# Shaping a minibinder for a Traorella acetyltransferase

The target is a GNAT family N-acetyltransferase from Traorella, possibly a single domain of the full protein. The site considered here is a surface of helices and loops, where exposed aromatic and aliphatic side chains lie among positively charged ones. The binder is a helical protein of 77 residues.

Target sequence: MEKRILLRNMRKEDTQDLFEIFSDPQSTKYWLGRCDTMDELKRMLKVEYFSYLKRGLSPPKVIVLDKRVIGVINFNEAFDGIGRIGFILNRLYEHHGYMKEALEMFMREGFEKLGYHRIEALVFHDNEKSARTLKSVGFSYEGTMRSYLRYQGRLIDIDLFSRLRREYDEERIVG

Starting binder sequence: MSKIEKLLIELFKHAKGEFEEVIEEFGTELMFADEKEKLKAVQKGKKRLLSAKVNKSSDDYKAILKIFEKMEEELKK

Co-folded model of the target and the binder:
Amino acid sequence: MEKRILLRNMRKEDTQDLFEIFSDPQSTKYWLGRCDTMDELKRMLKVEYFSYLKRGLSPPKVIVLDKRVIGVINFNEAFDGIGRIGFILNRLYEHHGYMKEALEMFMREGFEKLGYHRIEALVFHDNEKSARTLKSVGFSYEGTMRSYLRYQGRLIDIDLFSRLRREYDEERIVG
Amino acid sequence: MSKIEKLLIELFKHAKGEFEEVIEEFGTELMFADEKEKLKAVQKGKKRLLSAKVNKSSDDYKAILKIFEKMEEELKK
């Protein structure tokens, strides 16, 4: 099956498409932050870019469908061969399998290029869409971390999902 | 991770104190550079470093300059 999307580094022309995502309350429902102006977005992108580089992490990749940026995916934390994946999709592009395709590509990056032995995802407990997407690409639910995240004056339960390199390797052999 | 990306991460370990501005200005230009523009961005960043009012005898300066030179060499291949 041909891939409908590609992952690449951010470009200057992406800022309008990224603003559509990060200024939309529905697309950012489970994201730690929203930008109300283009200036806020540009500042956030620079701050995130420098922060990742200073921590030895690659900056986020954009998910591109036909020349349009529809999402962002990255490893937002890494420790001792464990990577933690974060992702966001423009809500207008949900329900077409695009994030599943992006996650599959990013699993190759993490396991094969970065040498991770384990990839984790932290998902808001009520974020059923992300949970289903993660399960569809082979992540296992490990549990709920109660009151794990303080956000907007509230304590939020977080579900932990993971996929192991040996599970990834086993599937490639069978397939 | 590409050789350029690894060098960029190494460079940003030095983005502190008097070197922070020079490195972040370079990072801003490289952030949006396409492949054909990357060499020019590196050369411009190196020029800014050479003309910056910073401690040029420090170990950080020497490391930063060497990293720019490695990036330039890699992009000329």
């Amino acid at each position: 099956m041909e891939k409908r999307i590609l992952l690449r580094n951010m470009r200057k022309e992406d800022t309008q498409d990224l603003f559509e995502i990060f200024s939309d309350p529905q697309s950012t429902k489970y994201w730690l932050g929203r930008c109300d102006t283009m200036d806020e977005l540009k500042r956030m992108l620079k701050v995130e870019y420098f922060s990742y580089l200073k921590r030895g992490l690659s900056p986020p990749k954009v998910i591109v469908l036909d020349k349009r940026v529809i999402g962002v995916i990255n490893f937002n934390e890494a420790f001792d061969g464990i990577g933690r994946i974060g992702f966001i999709l423009n809500r207008l592009y949900e329900h077409h399998g695009y994030m599943k395709e992006a996650l599959e590509m990013f699993m190759r990056e993490g396991f094969e290029k970065l040498g991770y032995h384990r990839i984790e995802a932290l998902v808001f407990h009520d974020n059923e869409k992300s949970a289903r997407t993660l399960k569809s690409v082979g992540f296992s639910y490990e549990g709920t971390m109660r009151s794990y995240l303080r956000y907007q004056g509230r304590l939020i339960d977080i579900d932990l999902f993971s996929r192991l390199r040996r599970e990834y390797d086993e599937e490639r052999i069978v397939g | 991770m590409s050789k350029i990306e690894k060098l960029l991460i190494e460079l940003f370990k030095h983005a502190k104190g008097e070197f922070e501005e020079v490195i972040e200005e370079f990072g801003t230009e490289l952030m949006f550079a396409d492949e054909k523009e990357k060499l020019k961005a590196v050369q411009k960043g190196k020029k800014r470093l050479l003309s910056a009012k910073v401690n040029k005898s420090s170990d950080d300066y020497k490391a930063i300059l060497k990293i720019f030179e490695k990036m330039e060499e890699e992009l000329k291949k």

All structures and binding effects described here are computed predictions, not measurements. Each design is made from, and compared with, the best one so far, called the working design.

## The face formed by helices 1 and 2

At the outset, binder helix 1 lays Leu8, Ile9 and Phe12 against the target's Phe50, Leu53, Lys54 and Gly56. From helix 2, Glu20 and Glu24 pair with target Lys54, while Met31 and Phe32 add nonpolar contacts farther along.

The first substitution, F32M, is predicted to diminish binding. The ring of binder Phe32, late in helix 2, spans target Met10, Arg11 and Lys12, whereas methionine reaches only Lys12. Binder Met1 gains contact with target Leu114, but binder Glu5 loses its hydrogen bond to target Ser58. A narrow, flexible chain probably covers this stretch less well than a ring.

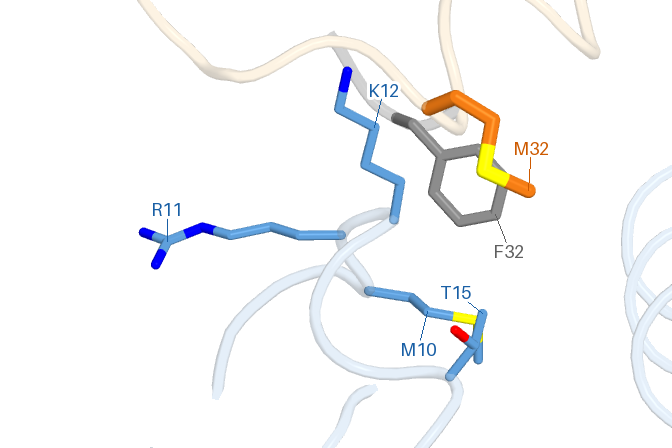
F32M beside target Met10, Arg11, Lys12 and Thr15, with the old side chain gray, the new one orange and target residues blue. Each close-up shows one of several predicted models, with close polar atoms joined by dashes; a bond that most other predictions lack is treated as absent in the text.

With E5D, the modelled interface is about as good as before. The shorter acid in helix 1 trades a hydrogen bond to target Ser58 for one to Asn9 and a salt bridge with Lys61. Binder Met31 gains target Met10 as binder Phe32 loses target Arg11. This polar corner seems to accommodate either acid, and Glu5 stays.

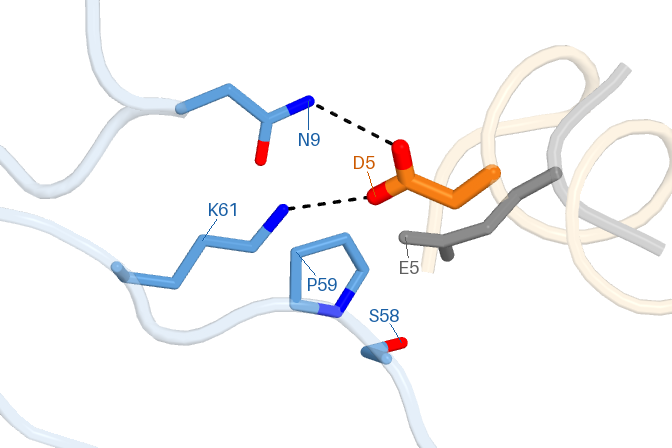
E5D with target Asn9, Ser58, Pro59 and Lys61.

I9Y makes the modelled interface deteriorate sharply. Binder Ile9, in helix 1, rests against target Gly56, and with tyrosine there the binder has no reliable placement. Glycine lets a neighbor approach the backbone closely, so a large ring may simply not fit.

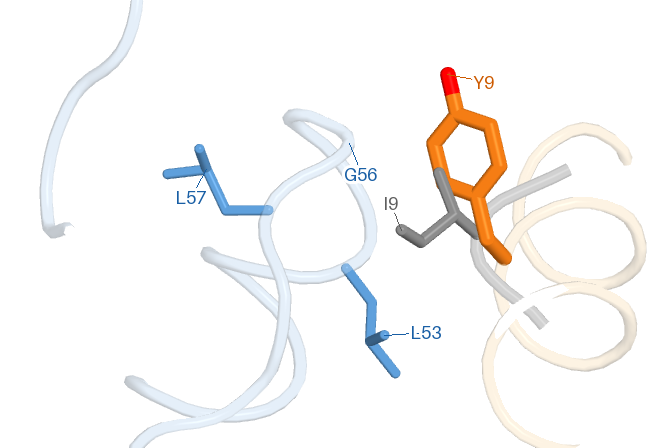
I9Y with target Leu53, Gly56 and Leu57.

Together, E5D, A15P and E20K are predicted to diminish binding. The binder's position becomes uncertain, so new contacts cannot be described. Its loop residue Ala15 only grazes target Lys54, but proline could distort the loop, and lysine at position 20 replaces a salt bridge partner of Lys54 with a like charge. Since E5D alone is neutral, suspicion falls on the other substitutions, without separating them.

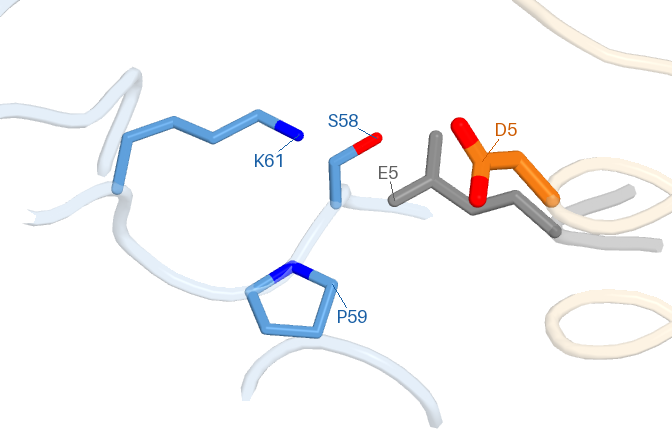
E5D, one substitution in this design, with target Ser58, Pro59 and Lys61.

A design combining M1F, E20R and M31F is predicted to diminish binding greatly. No dependable arrangement of the complex emerges. The substitutions enlarge the lightly engaged first residue, reverse the charge facing target Lys54, and put a rigid ring where binder Met31 meets target Leu45 and Tyr49. Repulsion or crowding could be responsible.

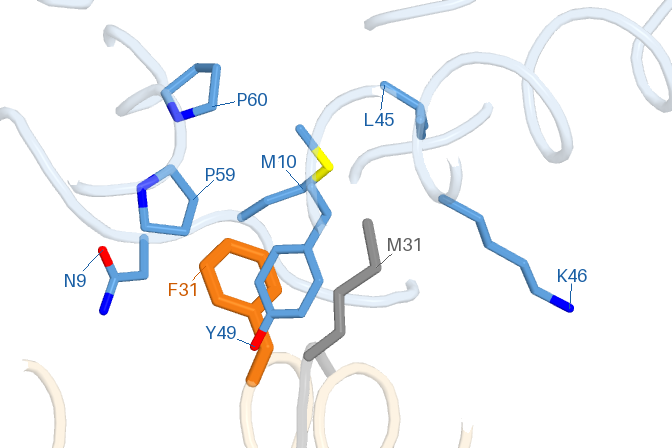
M31F laid onto the earlier design's pose, with target residues including Met10, Leu45, Lys46 and Tyr49.

The modelled interface also deteriorates severely with E24L. Binder Glu24, in helix 2, both leans on target Phe50 and forms a salt bridge with Lys54. Leucine could supply nonpolar contact but no charge, and the variant finds no convincing fit, suggesting that the acid matters.

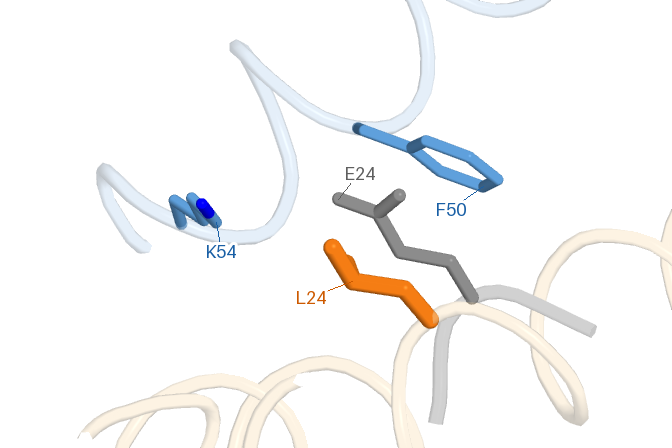
E24L with target Phe50 and Lys54.

L8A is predicted to diminish binding steeply. Binder Leu8, in helix 1, sits against target Leu53, and trimming it to a methyl group leaves the docking unresolved. Alanine is probably too short to maintain this hydrophobic contact.

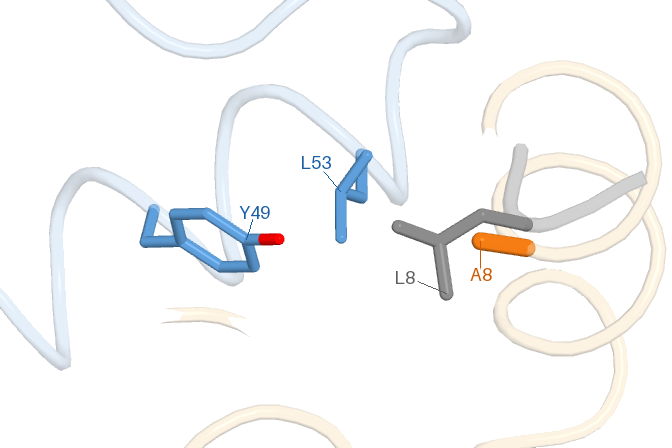
L8A with target Tyr49 and Leu53.

Under F32L, the modelled interface deteriorates drastically. The binder no longer settles into a trustworthy position. Leucine is hydrophobic, but like methionine it lacks the flat face that phenylalanine presents to target Met10, Arg11 and Lys12, so shape appears to count here. The starting sequence remains the working design.

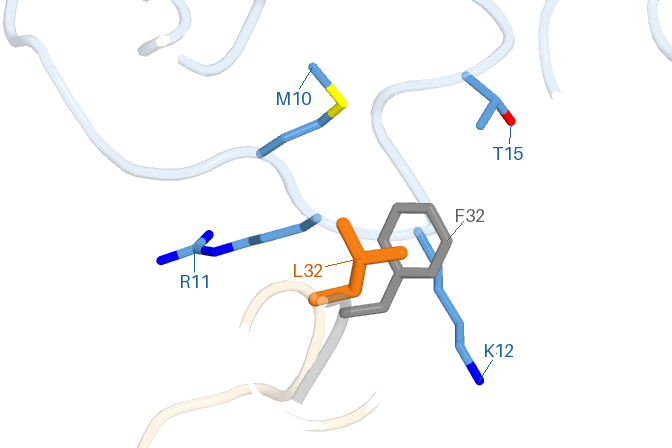
F32L with target Met10, Arg11, Lys12 and Thr15.

## The loop after helix 1 and the end of helix 2

A15L is predicted to boost binding greatly. Where the binder's alanine only brushes target Lys54, leucine lies against both Lys54 and Phe50. Binder Glu20 and Glu24 lose their salt bridges with Lys54, but covering an aromatic ring and the hydrocarbon stem of a lysine apparently more than compensates.

This becomes the working design. In its model, binder Glu24 pairs with target Lys46, and binder Phe32 also reaches target Thr15.

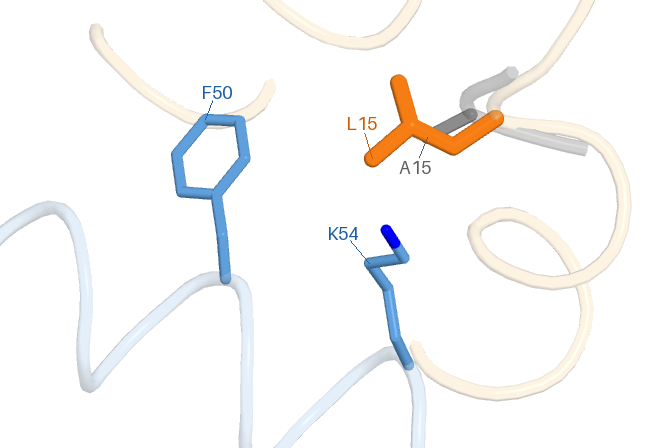
A15L with target Phe50 and Lys54.

When F32M is made in this background, the modelled interface deteriorates. Methionine keeps contact with target Arg11 and Lys12 and forms a hydrogen bond to Lys12, backbone to backbone, but gives up Met10 and Thr15. Binder Thr28 and Met31 also lose contact with target Lys46 and Leu45, respectively. Reduced coverage is again a likely cause.

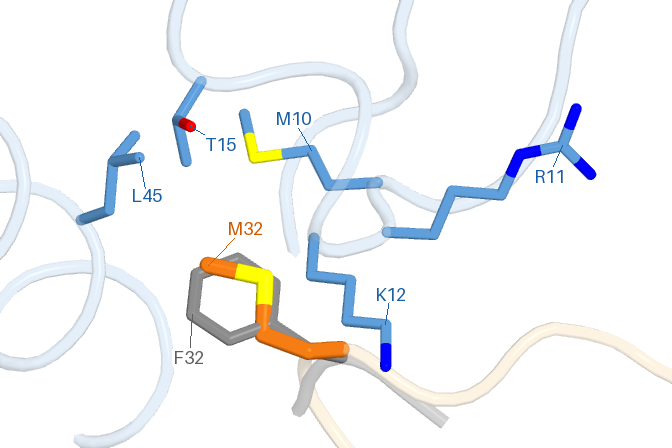
F32M with target Met10, Arg11, Lys12, Thr15 and Leu45.

On its own, M31F is predicted to diminish binding. The ring retains the methionine's contacts with target Leu45, Lys46 and Tyr49 and adds Met10. Binder Ile9 also gains target Leu53, and binder Glu37 forms a salt bridge with target Lys12. These gains do not explain the result, and they show that more contacts need not mean a better design.

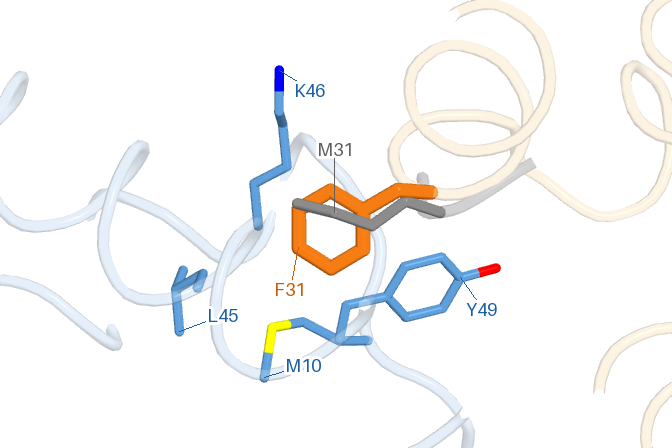
M31F with target Met10, Leu45, Lys46 and Tyr49.

Combining F12L, L15I and F32Y makes the modelled interface deteriorate markedly. In the binder, Leu12 holds target Phe50 and Lys54 but loses Leu53, Ile15 makes no lasting contact, and Tyr32 misses target Thr15. Binder Met1 and Glu5 lose their polar links too, despite added packing by Ile9 and Glu24. Thinner coverage around target Phe50 and Leu53 is a plausible cause, though no single substitution can be blamed.

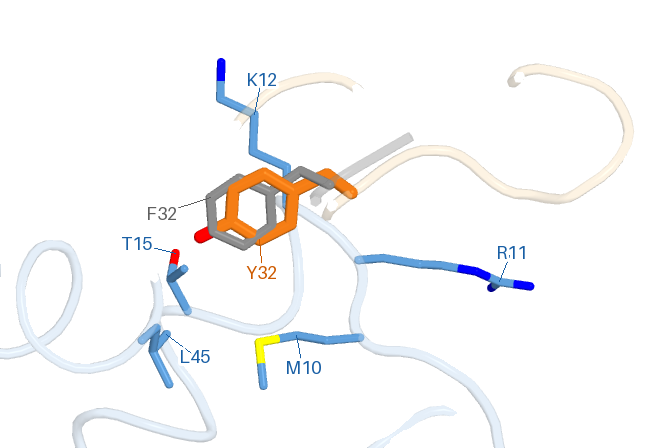
F32Y, one substitution in this design, with target Met10, Arg11, Lys12, Thr15 and Leu45.

## Helix 4, the amino terminus and the surface around target Phe50

M71L leaves predicted binding essentially unchanged. Neither side chain at this helix 4 position steadily touches the target. The model loses the hydrogen bond from binder Met1 to target Glu109 and the packing of binder Leu8 on target Leu53, with little net effect. The substitution is not kept.

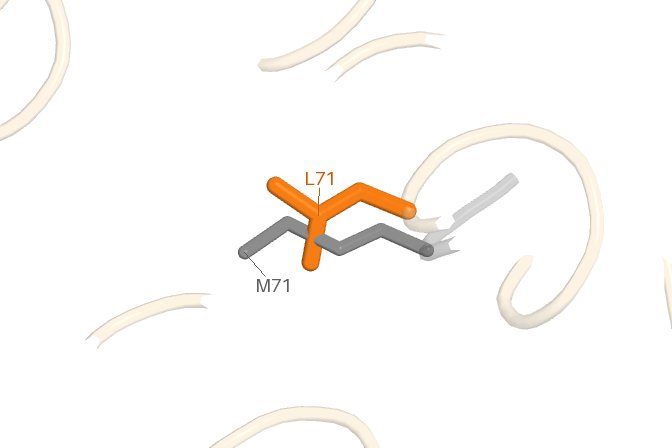
M71L, with no target residue near enough to be drawn.

M1R is predicted to diminish binding. Binder Met1 touches target Leu114 and hydrogen bonds through its backbone to Glu109. Arginine keeps Leu114 but exchanges the Glu109 bond for bonds to target Ser58 and the backbone of Gly56. These contacts offer no clear explanation, although added positive charge may suit a lysine-rich site poorly.

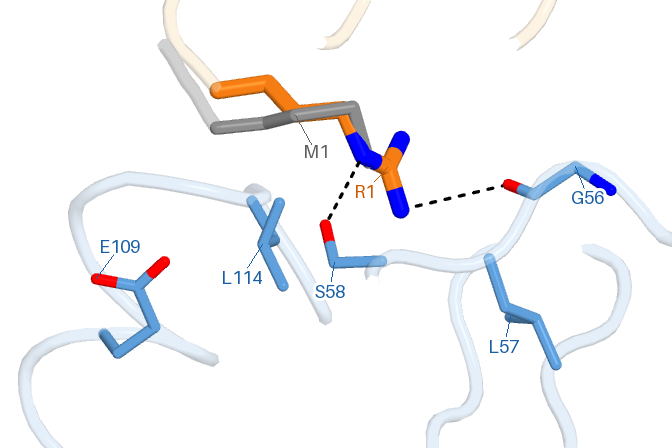
M1R with target Gly56, Leu57, Ser58, Glu109 and Leu114.

With E24N, the modelled interface deteriorates. Asparagine still touches target Phe50 but cannot form the glutamate's salt bridge with target Lys46. Both a nonpolar and a neutral polar replacement fall short here, which points to the value of negative charge.

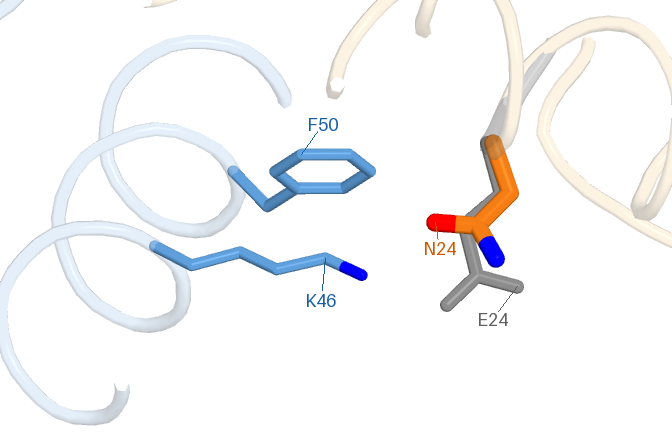
E24N with target Lys46 and Phe50.

The design carrying I9V, L15A and E24M is predicted to diminish binding substantially. Its placement is too uncertain to reveal contacts. Valine shortens the side chain meeting target Gly56 and Leu57, alanine undoes the leucine covering Phe50 and Lys54, and methionine removes the charge facing Lys46. Each could contribute, and the working design still carries only A15L.

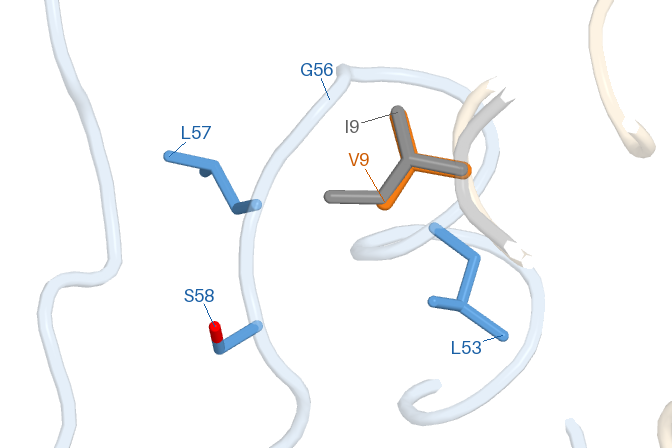
I9V laid onto the earlier design's pose, with target Leu53, Gly56, Leu57 and Ser58.

## The rim near target Tyr49 and Arg11

With L30E, the modelled interface improves. Binder Leu30, in helix 2, makes only glancing contact with target Tyr49, whereas glutamate hydrogen bonds to it. An acceptor for the tyrosine hydroxyl probably serves this edge better than a loosely engaged hydrophobic group. Binder Ile9 gains target Leu53, while binder Met1 loses its bond to target Glu109 and binder Thr28 leaves target Lys46. Glu30 joins the working design.

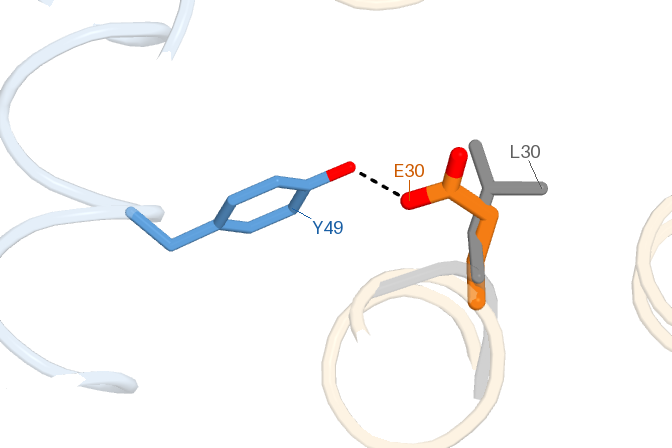
L30E with target Tyr49.

F32M, D34S and L50K together are predicted to boost binding. Binder Met32 keeps the packing and backbone hydrogen bond that Phe32 now makes with target Lys12, but gives up Met10, Arg11, Thr15 and Leu45. In the following loop, binder Ser34 rests against target Arg11, which Asp34 scarcely reaches, and binder Glu35 gains a hydrogen bond to target Asn9. Binder position 50, in helix 3, has no persistent target contact before or after.

Because F32M alone is unfavorable in both earlier backgrounds, the new contacts nearby may offset its losses, but no substitution can be credited individually. All three are carried forward.

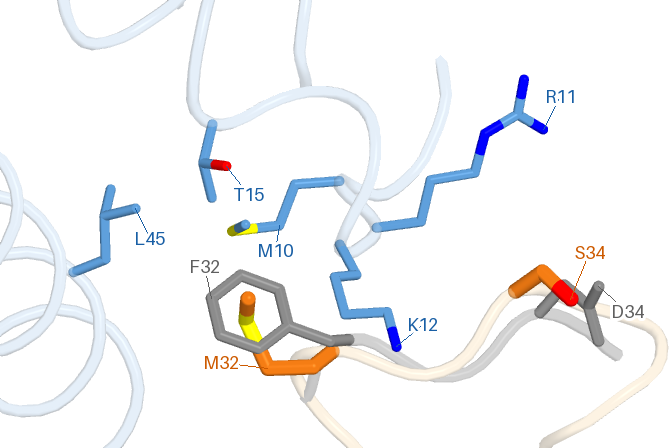
F32M and D34S with target Met10, Arg11, Lys12, Thr15 and Leu45.

## The complete interface

This last design is the best overall. With A15L, L30E, F32M, D34S and L50K, its modelled interface is confidently placed and greatly improved over the start.

Final binder sequence: MSKIEKLLIELFKHLKGEFEEVIEEFGTEEMMASEKEKLKAVQKGKKRLKSAKVNKSSDDYKAILKIFEKMEEELKK

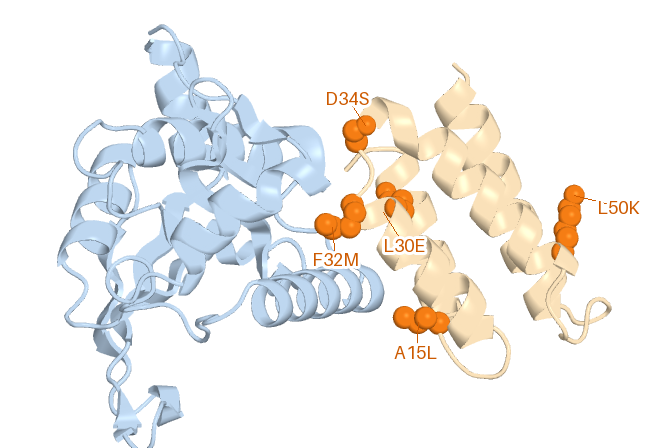
The final complex, with the target pale blue, the binder pale orange and side chains that differ from the start as orange spheres.

## What this target wants from a binder

The predictions favor close hydrophobic coverage of the target's Phe50, Leu53, Gly56 and the stem of Lys54. Binder Leu8, Ile9, Phe12 and Leu15 provide it, with leucine at position 15 giving the largest modelled gain. Beside target Leu45 and Tyr49, flexible methionine is preferred to phenylalanine at binder position 31.

Around this center, the models favor acids: binder Glu24 facing target Lys46, binder Glu30 bonding to target Tyr49, and either glutamate or aspartate at position 5 near target Lys61. Position 32, against target Lys12, depends on context. Phenylalanine is preferred in single substitutions, while methionine appears in the best design alongside Ser34 and Lys50.

The predictions argue against shrinking binder position 8, placing a bulky ring at 9, neutralizing 24 or putting arginine at 1. Positive charge at position 20 also looks unpromising, although it appears only in combination with other substitutions.